Tuning a minibinder against SRP19

Target, SRP19 from Pleistophoridae (possibly one domain): MSTFAIYPCHMNAALSHKHGRKYNKKLCTSNPTIQEMEKAAAALGLQFTLEDKKTHPKTPLDPGRIRFSKEYGRLTVIRGLKQEIEELRIVKVEKEIAKKENVKAKIGTTVFMPRTKKKKDEKKSKKNK

Starting binder, 66 residues: GSDSEERESIQEKNMILFLIIAARKIARFNRLRRRRKGSSGDDREFREFLQEIREMYRDFQAEVSQ

Co-folded model of the target and the binder:
């Protein structure tokens, strides 16, 4: 089966073409990791092969590449990966906020309340007039 | 199977992939819209989103017609 490979630098919006970006910035996202790319491909139901030891010569510190069947359009795959990586990042932030609120509710059961004392004043008459 | 039938199967797989991507983008738009609530009006935000979908489809068509 014929395949094509995508490295993280290929779709990294933070890079210039000279430094390894291969696709238009509209199709790219900032600093994608190979883990994010793999999760994105899985979320789309794509057939892929992860080669975590392969590195692009222009980004030797950024490991990994992912291969897809040539049955998929290259630009369509990149567009999907970008979209899903951005979704993964949004969901991750939402989960962290939810964890924080859950922990806060637990702690709030026994927490002191130092912020409600100096109740502030009413907006009336606080100013000249 | 012939090469022509194989080519048509590949085009169908790509159309299905595009449709999955578009559906997930629409779901994301609805989620973010609820959270962000447009300050300039819902119609403008929706029109901009539709334009983005249209451009995505045009790019897809250009790719598959090669």
């Amino acid at each position: 089966m014929s395949t094509f490979a995508i490295y993280p630098c290929h779709m990294n919006a933070a890079l210039s073409h000279k430094h390894g970006r291969k696709y238009n910035k509209k199709l790219c996202t900032s600093n994608p990791t190979i883990q994010e790319m793999e999760k994105a491909a899985a979320a789309l139901g794509l057939q892929f092969t992860l080669e975590d030891k392969k590195t692009h010569p222009k980004t030797p510190l950024d490991p990994g590449r992912i291969r897809f069947s040539k049955e998929y359009g290259r630009l369509t795959v990149i567009r999907g990966l970008k979209q899903e990586i951005e979704e993964l990042r949004i969901v991750k932030v939402e989960k962290e906020i939810a964890k924080k609120e859950n922990v806060k509710a637990k702690i709030g059961t026994t927490v002191f309340m130092p912020r409600t004392k100096k109740k502030k004043d009413e907006k009336k008459s606080k100013k000249n007039k | 199977g012939s090469d022509s039938e194989e080519r048509e199967s590949i085009q169908e797989k790509n159309m299905i992939l595009f449709l999955i991507i578009a559906a997930r983008k629409i779901a994301r738009f609805n989620r973010l819209r609820r959270r962000r609530k447009g300050s300039s009006g819902d119609d403008r935000e929706f029109r901009e989103f539709l334009q983005e979908i249209r451009e995505m489809y045009r790019d897809f068509q250009a790719e598959v017609s090669q």

The site is a mostly helical face of the target. It includes A43 through Q47, the loop E71 to G73, and a helix running from R74 to an acidic stretch at E84, E87 and E94. The binder meets it with two helices. Mutations below are always in the binder, and the residues they touch belong to the target. All structures and effects come from a prediction model's assessment of the interface, and none is measured.

The first trial is N14→T + F18→V + R24→L + E63→Q. N14 hydrogen-bonds to the target backbone at E71 and G73, F18 has no stable contact, R24 forms a salt bridge with E84, and E63 hydrogen-bonds to the backbone of R74, L75 and T76. With these mutations, the binder is predicted to bind far less tightly. No reliable pose emerges, perhaps because three polar anchors change at once.

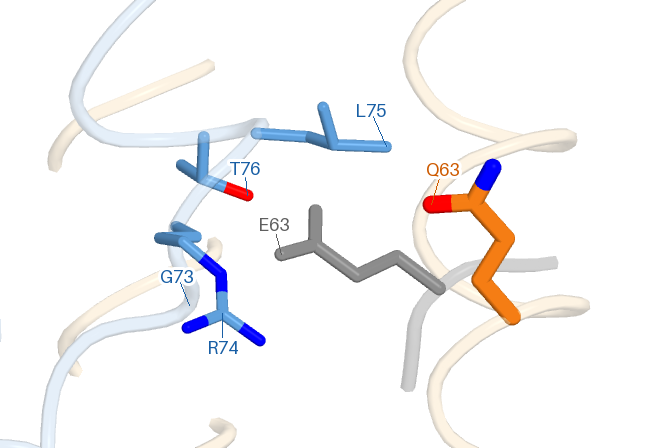
E63→Q overlaid on the earlier pose near target G73 to T76, with the old side chain gray, the new one orange and target residues blue. Dashes in these pictures mark polar contacts in a single prediction; the text follows the consensus of the predictions, so the two can differ.

Next, again from the starting design, comes I20→R + K25→S. I20 grazes L44, and K25 rests against Q83. The variant's predicted affinity decreases. R20 gains a hydrogen bond to the L44 backbone, but S25 hardly reaches Q83, and that loss may outweigh the gain.

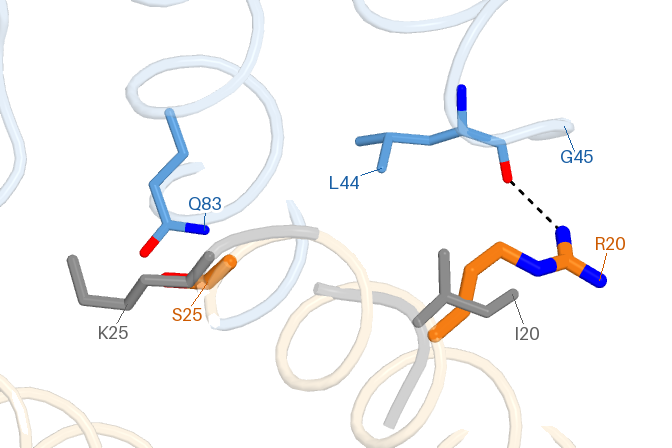
I20→R + K25→S with target L44, G45 and Q83.

I10→M + R24→S changes the residue leaning on E71 and the one paired with E84. Predicted binding worsens sharply, and the model cannot settle on a placement. Serine lacks arginine's reach and charge, a plausible cause, though M10 may contribute.

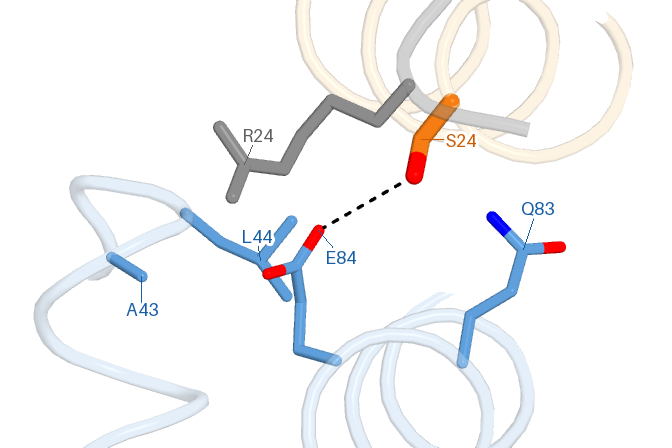
R24→S with target A43, L44, Q83 and E84.

In L17→Y + R24→M + F60→Y + E63→K, L17 starts against L46 and T76, F60 brushes T76, and R24 and E63 hold their polar contacts. So here's the deal with this variant: it is predicted to bind much worse, with no dependable pose. E63 sits at the start of a target helix, where exposed backbone NH groups welcome a negative charge, so lysine is probably a poor match.

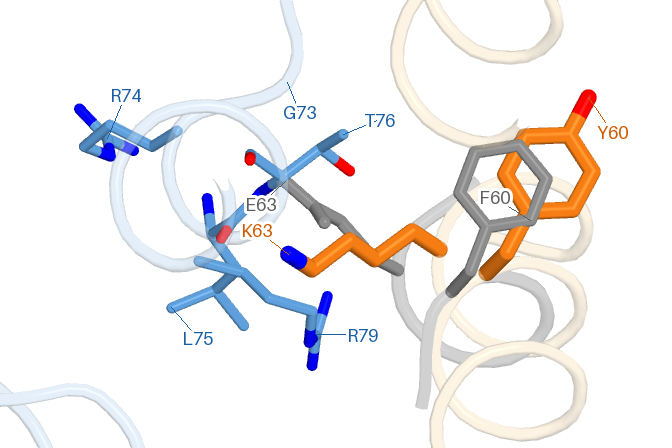
E63→K + F60→Y overlaid on the earlier pose near target G73 to T76 and R79.

N14→I + R24→L + F60→R + E63→I replaces the contacts with the E71 loop, E84, T76 and the R74 to T76 backbone. If the binder takes these on, its predicted engagement is severely impaired. The pose is again uncertain. Isoleucine and leucine side chains cannot hydrogen-bond, which could leave polar target groups without partners.

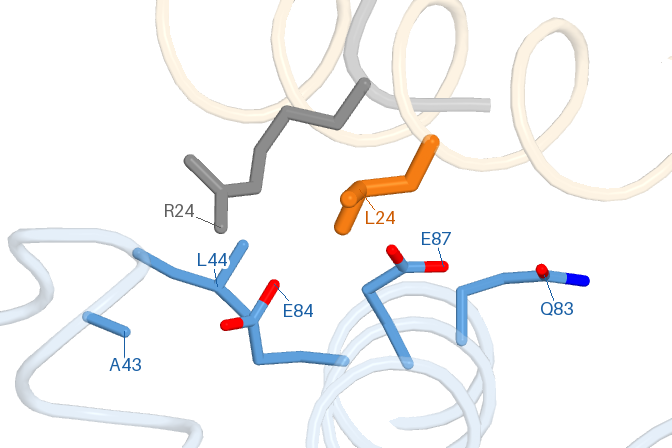
R24→L with target A43, L44, Q83, E84 and E87.

The next trial is I20→R + K25→A + D59→A + E63→D. Beforehand, I20 skims L44, K25 lies on Q83, D59 pairs with R79, and E63 caps the target helix. With this set, the binder is predicted to bind more tightly, and it becomes the running best. R20 packs against L44 and bonds to its backbone, A25 only grazes Q83, and A59 trades the salt bridge for contact with L75. D63 keeps the capping bonds and also the one to T76's side chain. A shorter acid may hold that geometry more firmly, but no mutation can be credited alone. R20 has now appeared in both a loss and a gain.

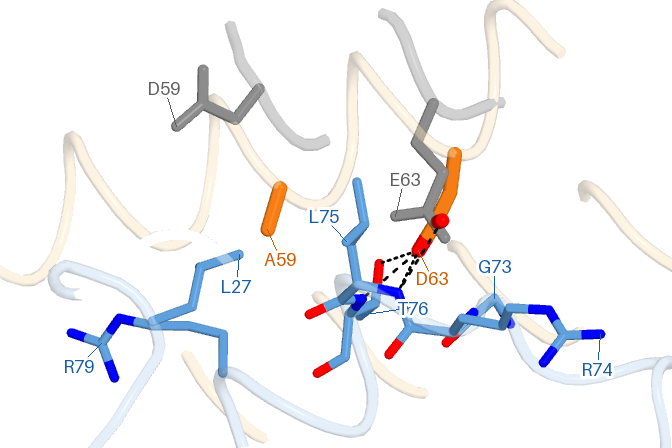
E63→D + D59→A with target L27, G73 to T76 and R79.

On that new base, A25→M + D63→R alters the faint Q83 contact and the helix cap. The variant's computed affinity drops steeply, with no trustworthy pose. As with lysine earlier, a positive side chain at 63 probably cannot stand in for the acid.

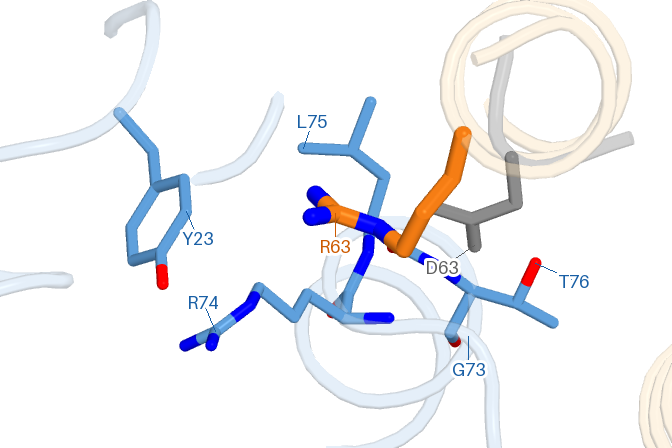
D63→R overlaid on the earlier pose near target Y23 and G73 to T76.

R20→S + A25→T changes the residue bonded to L44 and the one beside Q83. Predicted binding worsens greatly. T25 hydrogen-bonds to Q83, but S20 scarcely reaches L44. Despite some added packing by L17 and I21, K13 loses its salt bridge to E71 and I21 its backbone bond to Q83. The long arginine may help hold the first helix in position.

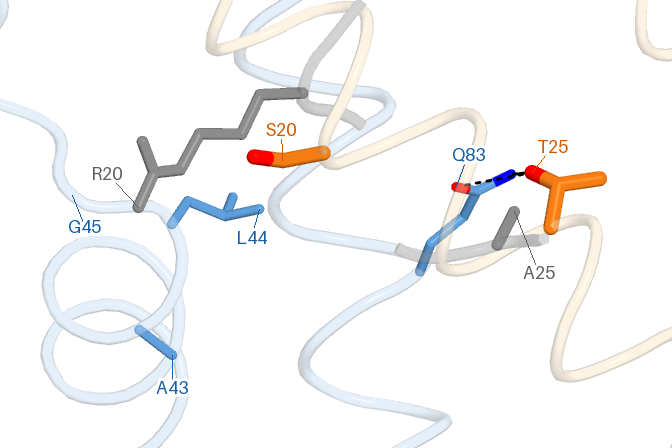
R20→S + A25→T with target A43, L44, G45 and Q83.

In L32→Q + E52→S, L32 has no lasting target contact, while E52 has a backbone-mediated hydrogen bond with R79. Here's the deal: this variant is predicted to bind better, and it takes over as the running best. Neither new residue holds a contact. Elsewhere, L17, I21 and R24 pick up packing on L44, R79 and Q83 respectively, while the R35 bridge to E94 and the packing of R24 on E84 and A59 on L75 disappear. The contacts don't clearly explain the gain.

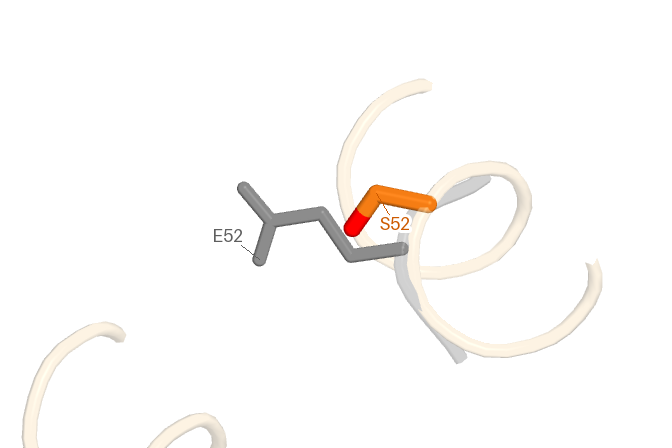
E52→S, with the old binder overlaid on the new pose and no target residue near enough to draw.

Then comes L17→F + R20→L. L17 now nestles among L44, L46, T76 and V77, and R20 bonds to the A43 and L44 backbone. If the binder takes on this pair, its engagement is expected to be badly impaired. The model finds no convincing placement. The ring may not fit leucine's niche, and L20 cannot make arginine's hydrogen bonds.

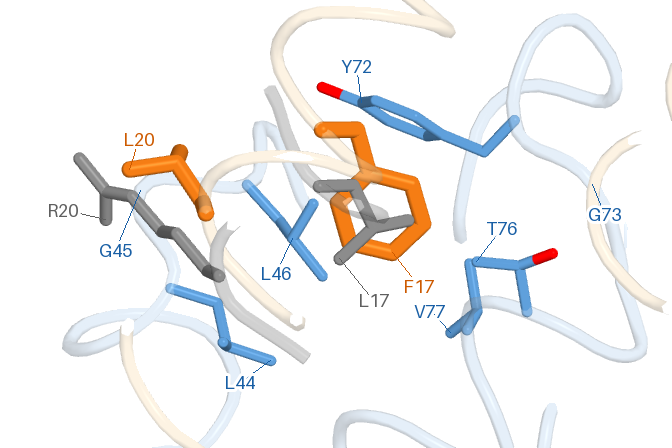
L17→F + R20→L with target L44 to L46, Y72, G73, T76 and V77.

L17→I + A25→V + F60→L + D63→T involves that same niche, the light Q83 contact, the ring now resting on T76, and the cap. With these four, the binder is predicted to bind far less tightly, and its pose is unresolved. The swaps look mild, but threonine removes the cap's charge and isoleucine branches differently from leucine. Either could matter.

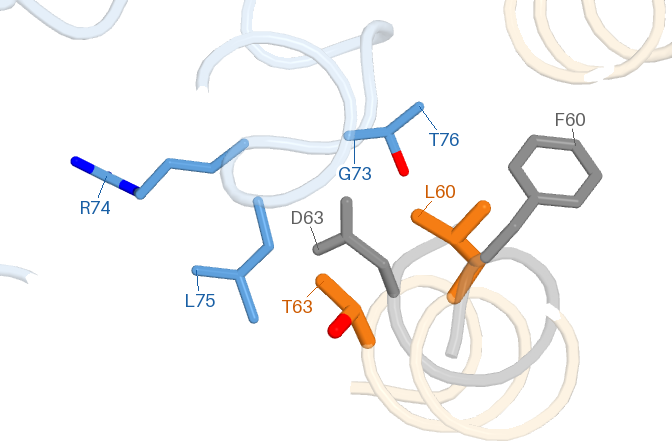
D63→T + F60→L overlaid on the earlier pose near target G73 to T76.

L17→Y + F60→L changes two hydrophobic residues that both press on T76. The variant's predicted affinity decreases heavily, again without a firm pose. D63 and R24 are unchanged here, which suggests that the shape of the packing around T76 matters in its own right.

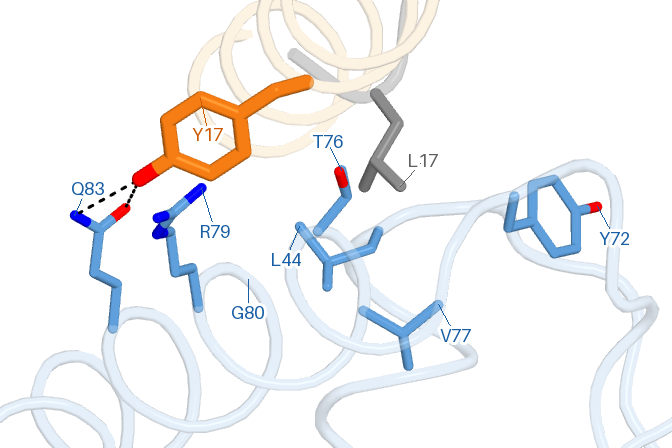
L17→Y with target L44, Y72, T76, V77, R79, G80 and Q83.

In K13→S + D42→A, K13 only brushes Q47, E71 and Y72, and D42 has no regular partner. Modelled binding worsens markedly. Neither replacement engages the target, and farther along the first helix R24 loses contacts with Q83 and E87, and R28 with Q83. The lysine's charge near E71 may matter more than its light contacts imply.

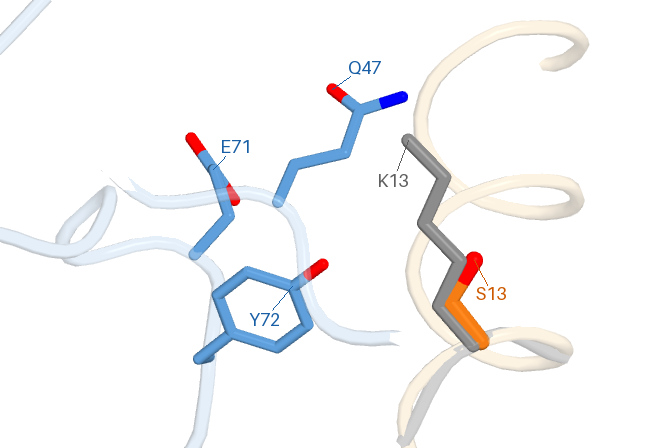
K13→S with target Q47, E71 and Y72.

S9→R + A23→S changes two first-helix residues with no consistent target contact. So here's the deal with this one: it is predicted to bind better, and it becomes the running best. R9 forms a salt bridge with E71, while S23 stays out of contact. K13 packs on Y72, R24 returns to E84 and R35 to E94, though L17 and I21 give up some packing. The added charge pair is a likely contributor, but it is not tested alone.

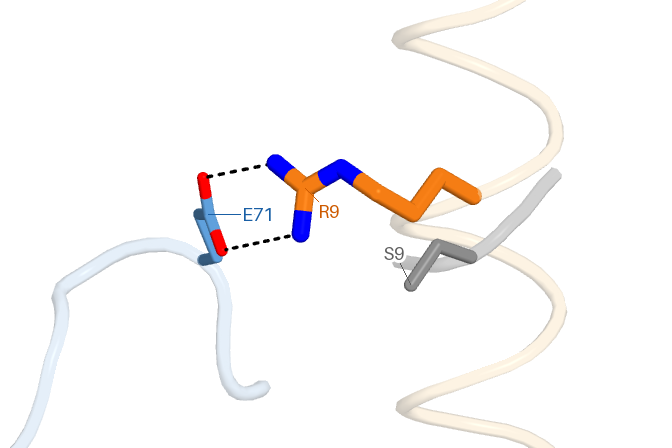
S9→R with target E71.

Next is E6→R + I10→S. E6 lies near the like-charged E71, and I10 packs against that glutamate. If the binder takes these on, its predicted engagement is impaired. R6 finds no partner, S10 bonds to the E71 backbone, and the R9 salt bridge is lost. Relieving the repulsion apparently does not make up for disturbing this cluster.

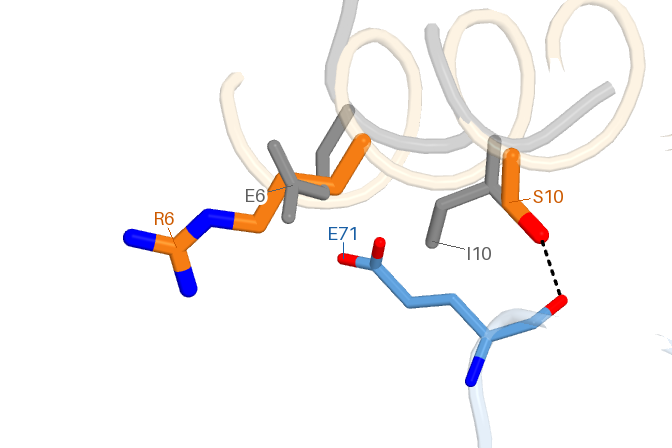
I10→S + E6→R with target E71.

In E6→D + K13→R + R35→A + V64→Q, E6 starts near E71, K13 bridges to E71 and lies on Y72, R35 pairs with E94, and V64 skims G73. With these mutations, the binder is predicted to bind much less tightly. R13 keeps the bridge but not the Y72 packing, and the other three make no stable contact. R9 loses E71, and N14 loses Y72 and G73. Arginine at 13 may unsettle the loop contacts, though losing the E94 pair could also count.

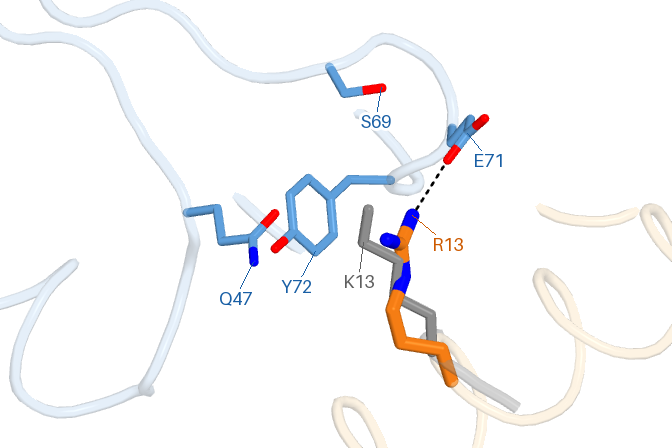
K13→R with target Q47, S69, E71 and Y72.

I10→R + N14→Q + A25→F + L50→M covers the packing on E71, the bonds to the loop backbone, the faint Q83 contact and a residue with no target partner. The variant's predicted affinity is about maintained, so the running best stays. R10 still packs on E71, Q14 keeps the E71 backbone bond, F25 lies against Q83, and M50 makes no contact. New packing by L17, I21 and R24 may offset losses that include the R9 bridge. Position 25 evidently has room for a large residue.

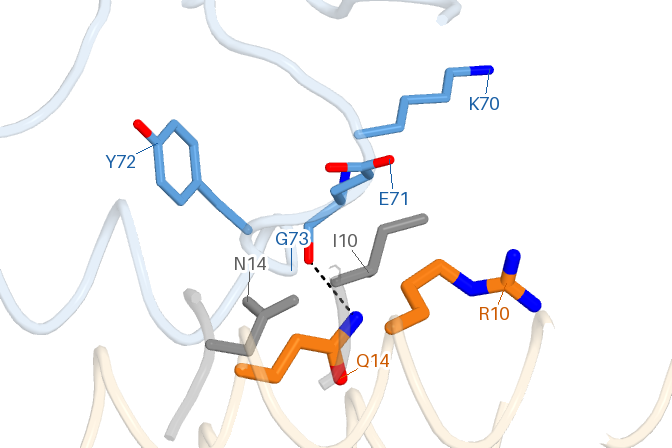
N14→Q + I10→R with target K70, E71, Y72 and G73.

In Q11→L + I21→T, Q11 has no steady partner, while I21 sits on T76 and G80 with a backbone-mediated bond to Q83. Predicted binding roughly holds, and the pair is not carried forward. L11 stays clear of the target and T21 packs on Q83. F60 leaves T76, but L17 gains L44 and V77, which may compensate.

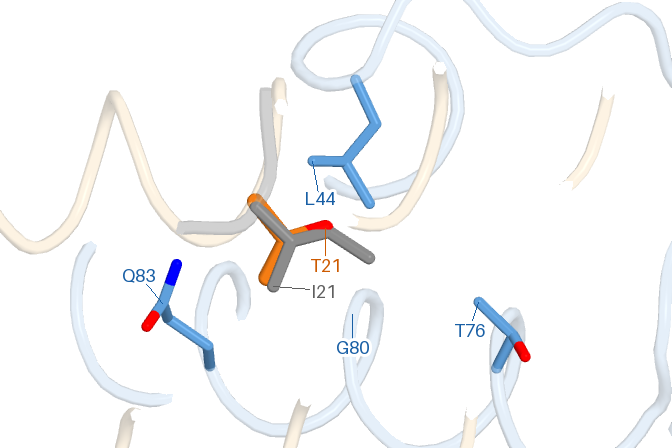
I21→T with target L44, T76, G80 and Q83.

The best design overall carries S9→R + I20→R + A23→S + K25→A + L32→Q + E52→S + D59→A + E63→D. It has a confidently modelled interface and is predicted to bind far better than the start.

Final binder: GSDSEERERIQEKNMILFLRIASRAIARFNRQRRRRKGSSGDDREFREFLQSIREMYRAFQADVSQ

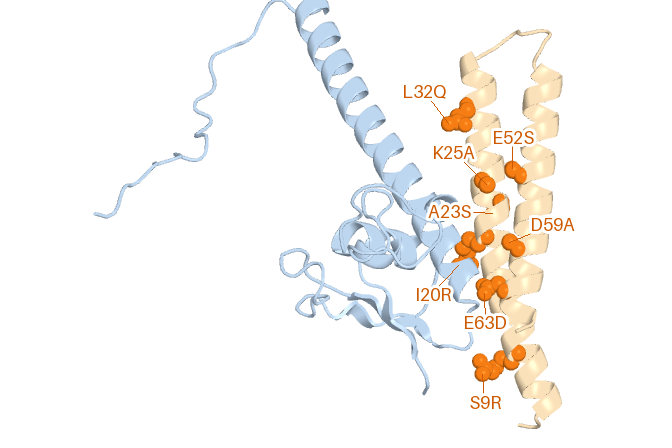
The final complex, with the target pale blue, the binder pale orange and the changed side chains as orange spheres.

So what does this target want? The predictions favor an acid at binder position 63, aspartate in the best design, capping the target helix at R74 to T76. Beside it they favor L17 and F60 packing around T76, and a long hydrogen-bond donor, R20, reaching the L44 backbone. At the target's E71 loop they favor positive R9 and K13, a side chain at 10 large enough to pack, and an amide at 14. Along the acidic stretch they favor arginines, with R24 meeting E84, R28 and R31 meeting E87, and R35 meeting E94.

The predictions argue against neutral or positive residues at 63, aromatics or isoleucine at 17, an uncharged residue at 24, and replacing K13 or F60. Positions 21 and 25 look more forgiving, and the salt bridge from 59 to target R79 seems dispensable. Every trial changes several residues together, so each of these preferences is an inference from combinations.